Antibody Fv design against the flavodoxin-like domain of NADPH oxidoreductase A

The starting design is an antibody Fv that sits across helices and neighbouring loops of the flavodoxin-like domain of Dictyostelium discoideum NADPH oxidoreductase A. All structures and binding effects described here are computed, not measured.

Starting design: VH: QVQLVQSGAEVKKPGASVKVSCKASGYTSTRSSVNWVRQAPGQGLEWMGEIDMLVGDTYYDEKFQGRVTMTRDTSISTAYMELSRLRSDDTAVYYCARGDLRYPEGDIYWGQGTTVTVSS VL: DIQMTQSPSFLSASVGDRVTITCRASQSIEDYLAWYQQKPEKAPKRLIYKASNLDSGVPSRFSGSGSGTEFTLTISSLQPEDFATYYCQQYRSYPWTFGQGTKLEIK

Target: ILILYGTEYGLSAEVAKKLEESINSKLEGFWARIIDMEEYEIIEFEKEQIVLIITSTYGDGVPPTTARPFFDYLEANRLNLSHIQFSVLALGDRSYPHYCAAGKTLDKQFEEMGAKRFRDRIEVDQEDWTCFDRYIDTVC

Predicted structure:
């Protein structure tokens, strides 16, 4: 299981770490690892089967600064992700325009590249974590 | 070179509907939005709404609530704005503007404008 | 809705003058403000985004400043091609709103 995160202020990285620890302690036969979107070039997508995406949205709808090259890479390259199952956890703030736009972008792009969503995107407004426990329970 | 070309001028009677198209040609980012702005003769700019070209989310000014519908066809890089139950005060030039949501510093492109005249 | 108020609504100036147009928001918009120039029968053109960042290809005589509720557009040395109508626009909160415009005329 690959946990892929993009963060401006560190929150997505913290969430990714908690998710990794929970998966590795609770799910037999699976192990999870974390990659920062800044380091996307090391990802061998042809070898991945389950991808968990955790990303925040910065400012007026832009991706995290360090994740911009990954978003550009996906825009410029058509990958075949039909072997991958995925889910997106989007962090945002409803008081700002284009709420969770970065997460919505990756959700749509992975689907368009053939990936199969195993859980609908979870959107977290201003760290309201009421949906997070259910997200962990449905990851299998 | 990116160009936005809007559909041609329209003359309508009160109570009718109009649908204006806005087609982009040239390089097109998939992470963009289109805003619709109108300008009545001799008046200022009035924002009508925005459509996210990738996911299809729409945002409307409540002044047009129930009368405006914005749609898109990503296969031909075209946004549409439909305004129903037209009134004479809907007479205006309607502009589309397209920008990249990933890069606020990126270029913003405007259509040439579509004149809609509503008269009895 | 956030109301945007420009002043002055009309301004007469000579080539070479320094011109300042102000824009006030009814509540804080942080720095989510753009300035547009519009010439007769043309689409608007963005000059400045995020209050102070000059768009590509815009002459350096244009500058923007301000944050929160008060913003200014300055033209340091007015040129003949600068006679136009200028609009501020906030994009902090939906619906986006424009100021009423400032018409800048020769003399």
């Amino acid at each position: 299981i690959l946990i892929l995160y993009g963060t401006e202020y560190g929150l997505s990285a913290e969430v990714a770490k908690k998710l990794e620890e929970s998966i590795n302690s609770k799910l037999e036969g699976f192990w999870a690892r974390i990659i920062d979107m800044e380091e996307y070039e090391i990802i061998e997508f042809e070898k991945e089967q389950i991808v968990l995406i955790i990303t925040s949205t910065y400012g007026d709808g832009v991706p995290p600064t360090t994740a911009r090259p990954f978003f550009d890479y996906l825009e410029a390259n058509r990958l075949n992700l039909s072997h991958i199952q995925f889910s997106v956890l989007a962090l945002g703030d409803r008081s700002y325009p284009h709420y969770c736009a970065a997460g919505k972008t990756l959700d749509k792009q992975f689907e368009e590249m053939g990936a199969k969503r195993f859980r609908d995107r979870i959107e977290v407004d201003q760290e309201d974590w009421t949906c997070f426990d259910r997200y962990i329970d449905t990851v299998c | 070179q990116v160009q936005l070309v809007q559909s041609g001028a329209e003359v309508k009677k009160p109570g009718a509907s109009v649908k204006v198209s806005c087609k982009a040609s040239g390089y097109t980012s998939t992470r963009s939005s289109v805003n619709w702005v109108r300008q009545a003769p001799g008046q200022g700019l009035e924002w009508m709404g925005e459509i996210d070209m990738l996911v299809g989310d729409t945002y409307y000014d409540e002044k047009f609530q129930g009368r405006v519908t914005m749609t898109r066809d990503t296969s031909i890089s075209t946004a549409y704005m439909e305004l129903s139950r037209l009134r004479s005060d809907d007479t205006a030039v309607y502009y589309c503007a397209r920008g990249d949501l990933r890069y606020p510093e990126g270029d913003i492109y405007w259509g040439q404008g579509t004149t809609v005249t509503v008269s009895s | 809705d956030i109301q945007m108020t420009q002043s002055p609504s009309f301004l007469s100036a000579s080539v070479g003058d320094r011109v300042t147009i102000t824009c006030r928001a009814s509540q804080s918009i942080e720095d989510y403000l753009a300035w547009y120039q519009q010439k007769p029968e043309k689409a608007p053109k963005r000059l400045i985004y995020k209050a102070s960042n000059l768009d590509s290809g815009v002459p350096s005589r244009f500058s923007g400043s301000g944050s929160g509720t008060e913003f200014t557009l300055t033209i340091s040395s007015l040129q003949p091609e600068d006679f136009a109508t200028y609009y501020c626009q906030q994009y902090r909160s939906y619906p986006w709103t424009f100021g009423q415009g400032t018409k800048l005329e020769i003399k």

Numbering is sequential along each chain, and antibody residues are marked VH or VL. VH reaches the target's helices, around Arg68, Asp72 and Glu75 and around Lys104, Thr105 and Lys108, and also touches its loops. VL meets the target's loops at Asp60 and from Ser95 to His98. Each mutant is compared with the parent sequence, meaning the best design so far.

The first mutant changes VL Tyr32 to Phe, where the tyrosine lies against target Asp60 and Tyr96. The prediction is about level, and the parent sequence stays. Phenylalanine keeps both contacts and adds target Gly59, suggesting that the hydroxyl is dispensable.

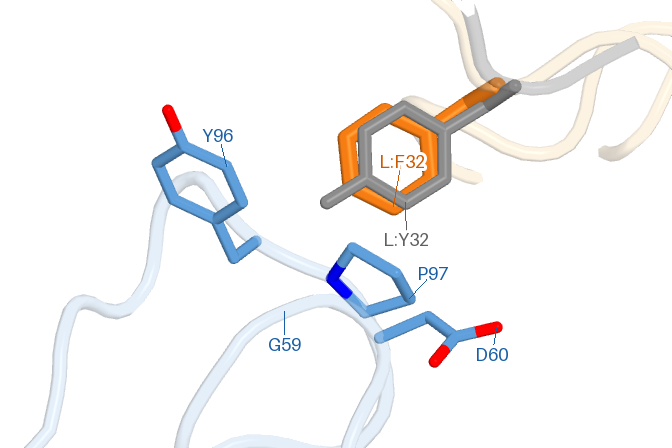
VL Tyr32 to Phe, with the old side chain gray, the new one orange, and target Gly59, Asp60, Tyr96 and Pro97 blue. The close-ups each come from a single predicted structure, whose polar contacts are dashed; the text goes by what most predictions agree on, which may be fewer bonds.

VH Leu54 to Trp enlarges a side chain resting on target Thr105 and Lys108. Predicted binding hardly changes, and the edit is not kept. Tryptophan reaches further along the target's helix, to Gln109 and Glu112, but contacts shift elsewhere, possibly offsetting the added surface.

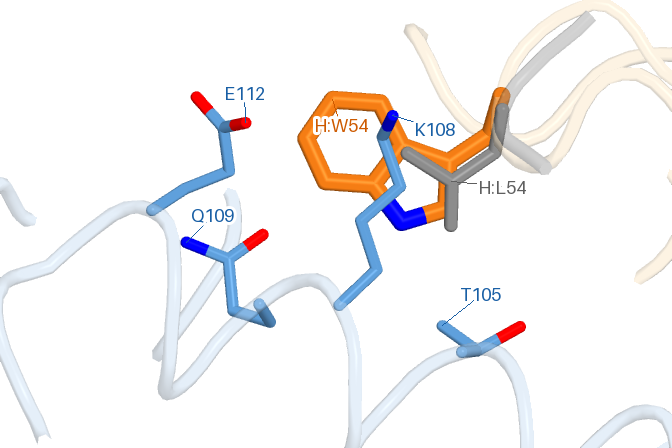
VH Leu54 to Trp, beside target Thr105, Lys108, Gln109 and Glu112.

VH Leu101, which touches target His98, is changed to Trp. This mutant comes out slightly behind in the prediction. Its pose is uncertain, so crowding by the larger ring is only a possible explanation.

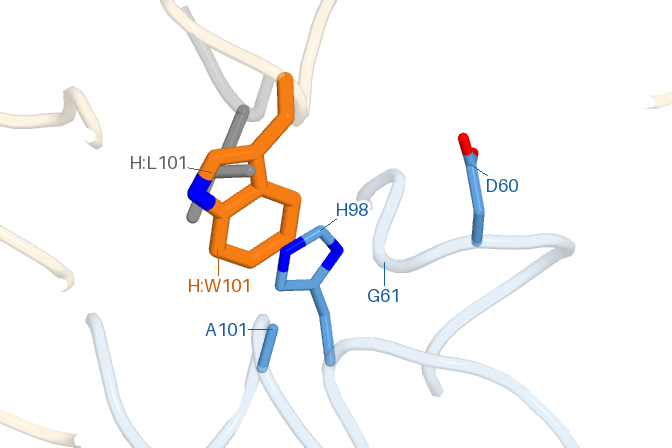
VH Leu101 to Trp, with target Asp60, Gly61, His98 and Ala101.

VL Tyr32 to Gly removes the ring that meets target Asp60 and Tyr96. The modelled interaction gets weaker, and no reliable pose emerges. Since phenylalanine is tolerated, the ring's packing probably matters, though glycine may also loosen the loop.

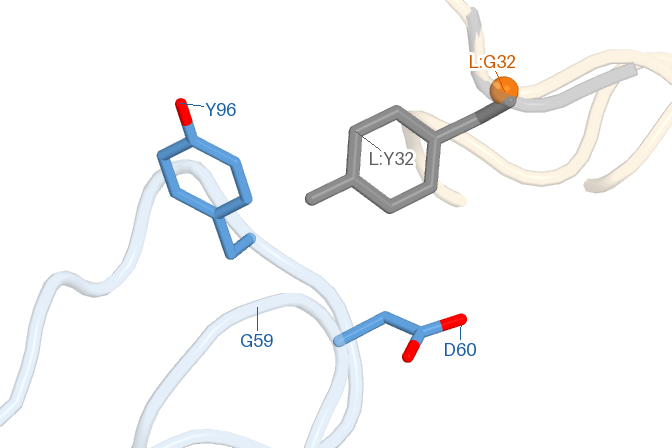
VL Tyr32 to Gly, near target Gly59, Asp60 and Tyr96.

VH Leu101 to Ile moves the branch point of the side chain against target His98. The two designs roughly tie in silico, and leucine stays. Isoleucine keeps that contact and adds target Gly61, so either medium-sized aliphatic residue seems to fit.

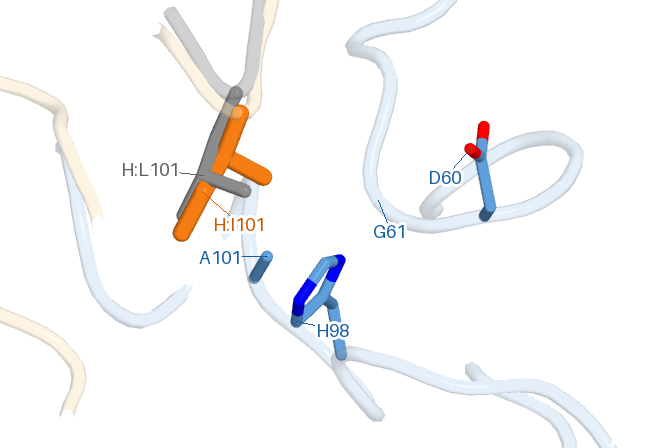
VH Leu101 to Ile, with target Asp60, Gly61, His98 and Ala101.

VL Arg92 to Ser shortens a residue that hydrogen bonds to the backbone of target Ser95 and lies against target Tyr96. The edit is predicted to diminish binding greatly. The mutant cannot be placed with confidence, but serine is probably too short to do both jobs.

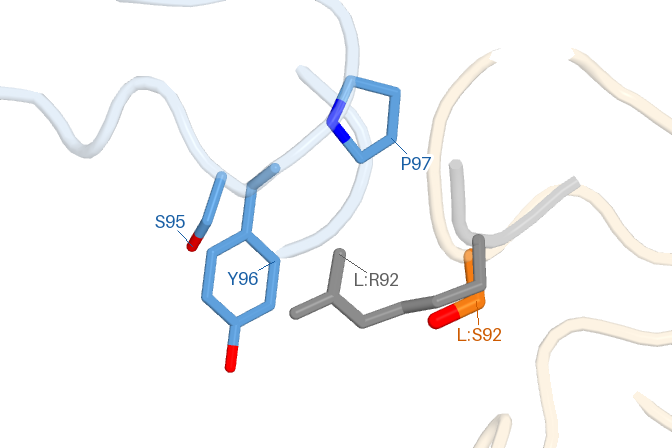
VL Arg92 to Ser, beside target Ser95, Tyr96 and Pro97.

VH Arg31, which touches and hydrogen bonds to target Thr105, becomes Ile. The mutant comes out ahead in the prediction and becomes the parent sequence. Isoleucine still contacts target Thr105 without the hydrogen bond, while VH Ser29 gains one to target Glu75. A compact nonpolar group may suit the threonine's methyl group, and it removes a positive charge from the vicinity of the target's lysines.

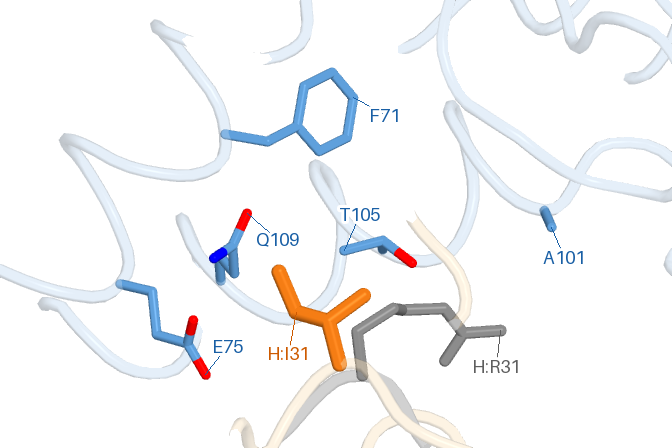
VH Arg31 to Ile, among target Phe71, Glu75, Ala101, Thr105 and Gln109.

VH Pro104 to Tyr replaces a small ring resting on target Val62. This mutant underperforms badly in silico and has no dependable pose. Proline may set the shape of CDR-H3, or tyrosine may simply be too large for the space.

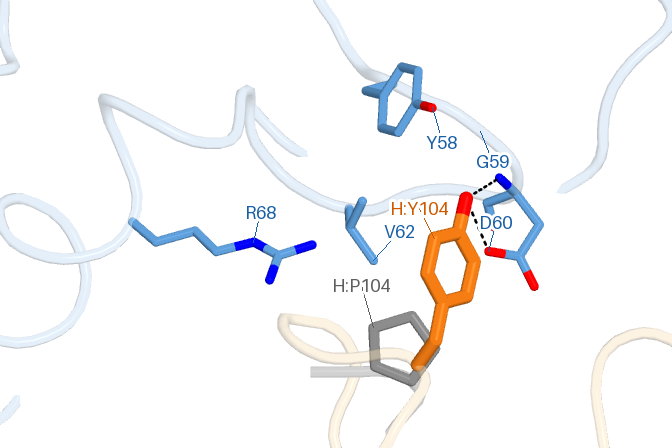
VH Pro104 to Tyr, with target Tyr58, Asp60, Val62 and Arg68.

Next door, VH Tyr103 to Pro changes a residue that lies against target Arg68 and Asp72 and hydrogen bonds to the latter. The modelled interaction gets much weaker. The new contacts are uncertain, but proline lacks both the aromatic ring and the hydroxyl, and could distort the loop.

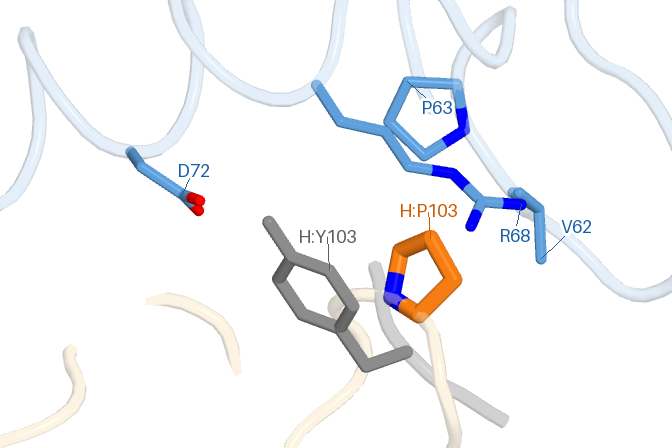
VH Tyr103 to Pro, near target Val62, Pro63, Arg68 and Asp72.

VH Ser29, now hydrogen bonded to target Glu75, is changed to Arg. The prediction is essentially unchanged, so serine remains. Arginine forms salt bridges with target Asp72 and Glu75, while VH Arg102 loses its bridges to the same pair. One arginine apparently just takes over from the other.

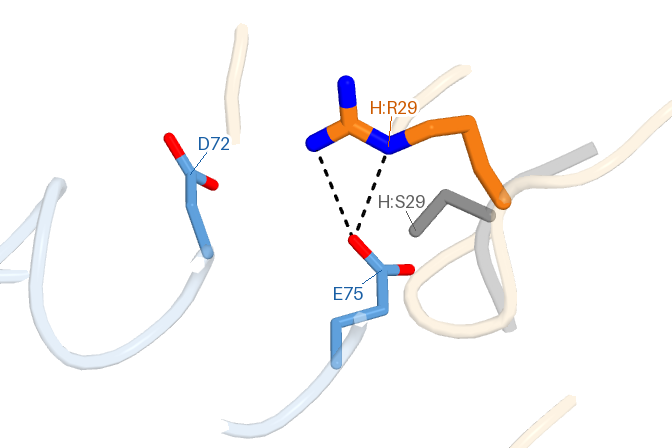
VH Ser29 to Arg, beside target Asp72 and Glu75.

VH Asp52 to Tyr alters a position with no consistent target contact. The mutant slightly outperforms the parent sequence in silico, and the edit is carried forward. Tyrosine hydrogen bonds to target Thr105, probably because it spans a gap that aspartate cannot.

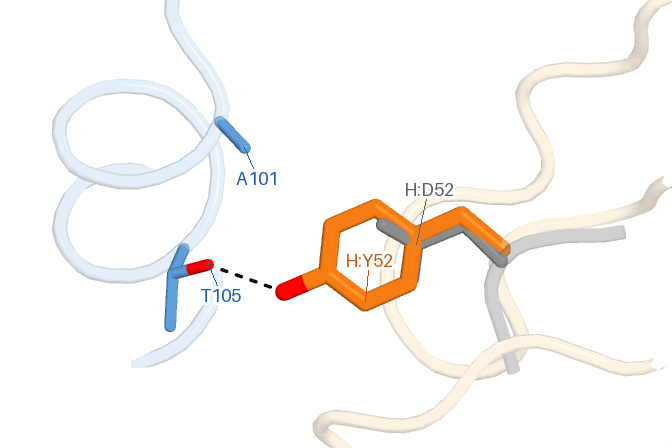
VH Asp52 to Tyr, with target Ala101 and Thr105.

VL Glu30 to Tyr replaces an acid that touches and hydrogen bonds to target Tyr96. The result comes out behind in the prediction. The new ring only grazes that residue, and VL Tyr32 and VL Tyr91 lose contact with target Gly59 and Asp60, respectively. A carboxylate seems the better partner for the target's tyrosine.

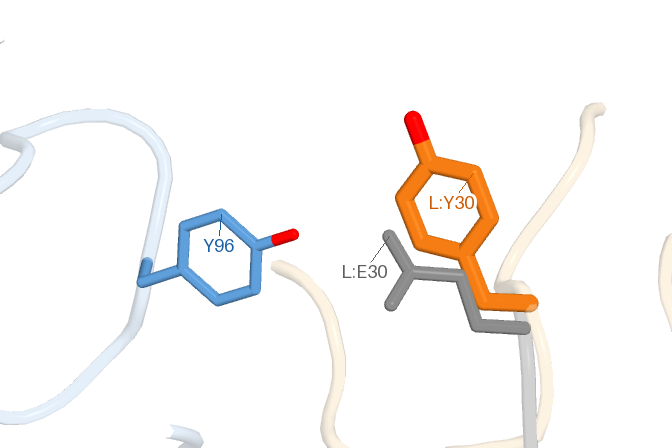
VL Glu30 to Tyr, next to target Tyr96.

VH Glu50, which contacts and hydrogen bonds to target His98, is trimmed to Ala. This edit is predicted to boost binding and joins the parent sequence. Alanine makes no lasting contact itself, but VH Ser33 and VH Tyr59 now close against the histidine. Removing the glutamate may make room for them, or spare the cost of burying a charge.

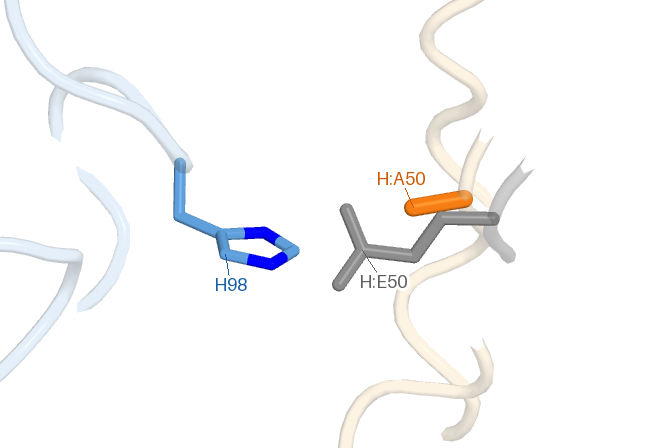
VH Glu50 to Ala, near target His98.

VH Val55 to Lys changes a residue that by now rests against target Lys104. The mutant falls far behind in the prediction, with no trustworthy pose. Repulsion between the two lysines is a plausible cause, as is interference with the salt bridge from VH Asp57 to target Lys104.

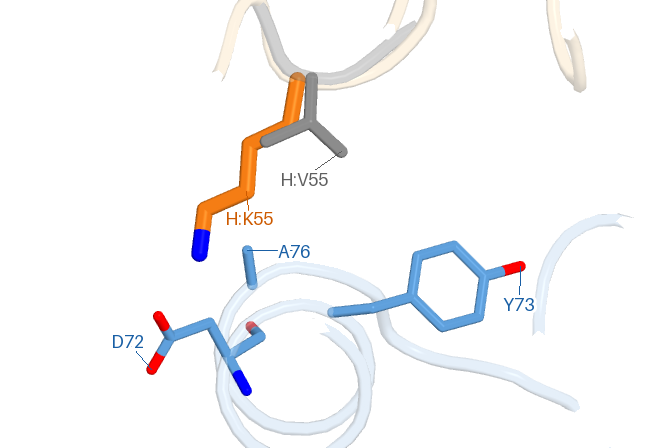
VH Val55 to Lys, with the old binder laid onto the new pose and target Asp72, Tyr73 and Ala76 drawn.

VL Trp96, which only brushes target Pro97, becomes Tyr. The modelled interaction gets slightly stronger, and the edit is kept. Tyrosine settles against the proline, while VH Ser33 gains a hydrogen bond to target His98 and VL Tyr94 gains one to that residue's backbone. The smaller ring may let this target loop seat more closely.

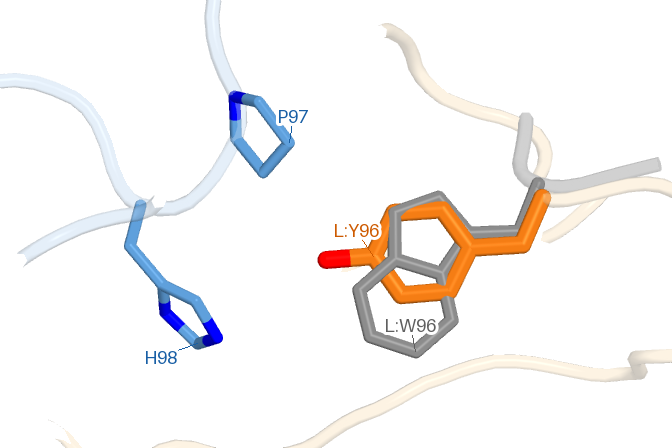
VL Trp96 to Tyr, beside target Pro97 and His98.

The best design combines VH Arg31 to Ile, VH Glu50 to Ala, VH Asp52 to Tyr and VL Trp96 to Tyr. It comes out far ahead of the starting design in the prediction, with moderate confidence in the modelled interface.

Final design: VH: QVQLVQSGAEVKKPGASVKVSCKASGYTSTISSVNWVRQAPGQGLEWMGAIYMLVGDTYYDEKFQGRVTMTRDTSISTAYMELSRLRSDDTAVYYCARGDLRYPEGDIYWGQGTTVTVSS VL: DIQMTQSPSFLSASVGDRVTITCRASQSIEDYLAWYQQKPEKAPKRLIYKASNLDSGVPSRFSGSGSGTEFTLTISSLQPEDFATYYCQQYRSYPYTFGQGTKLEIK

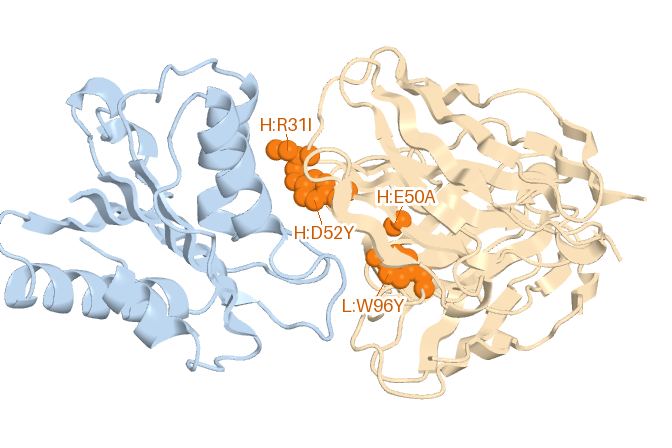
The final complex, with the target pale blue, the binder pale orange, and side chains that differ from the start as orange spheres.

Against the target's loop from Ser95 to His98, the predictions favor long polar side chains combined with aromatic packing. VL Arg92 and VL Glu30 supply hydrogen bonds, either Tyr or Phe serves at VL 32, and Tyr is slightly preferred to Trp at VL 96. Near target His98, they favor a small residue, Ala, at VH 50 and Leu or Ile at VH 101.

Around target Val62, Arg68 and Asp72, the predictions favor keeping VH Tyr103 and VH Pro104. The flanking VH Arg102 and VH Glu105 provide complementary charges, although neither is tested by an edit. Near target Thr105, nonpolar Ile is favored at VH 31 and, slightly, the longer reach of Tyr at VH 52.

The changes to avoid, by these predictions, are a positive charge at VH 55 beside target Lys104, a short side chain at VL 92, loss of the ring at VL 32, Tyr at VL 30, and disruption of the tyrosine and proline in CDR-H3. Extra contacts alone are a poor guide: Trp at VH 54 and Arg at VH 29 add them without a predicted gain, while the edits kept at VH 31 and VH 50 each give up a hydrogen bond.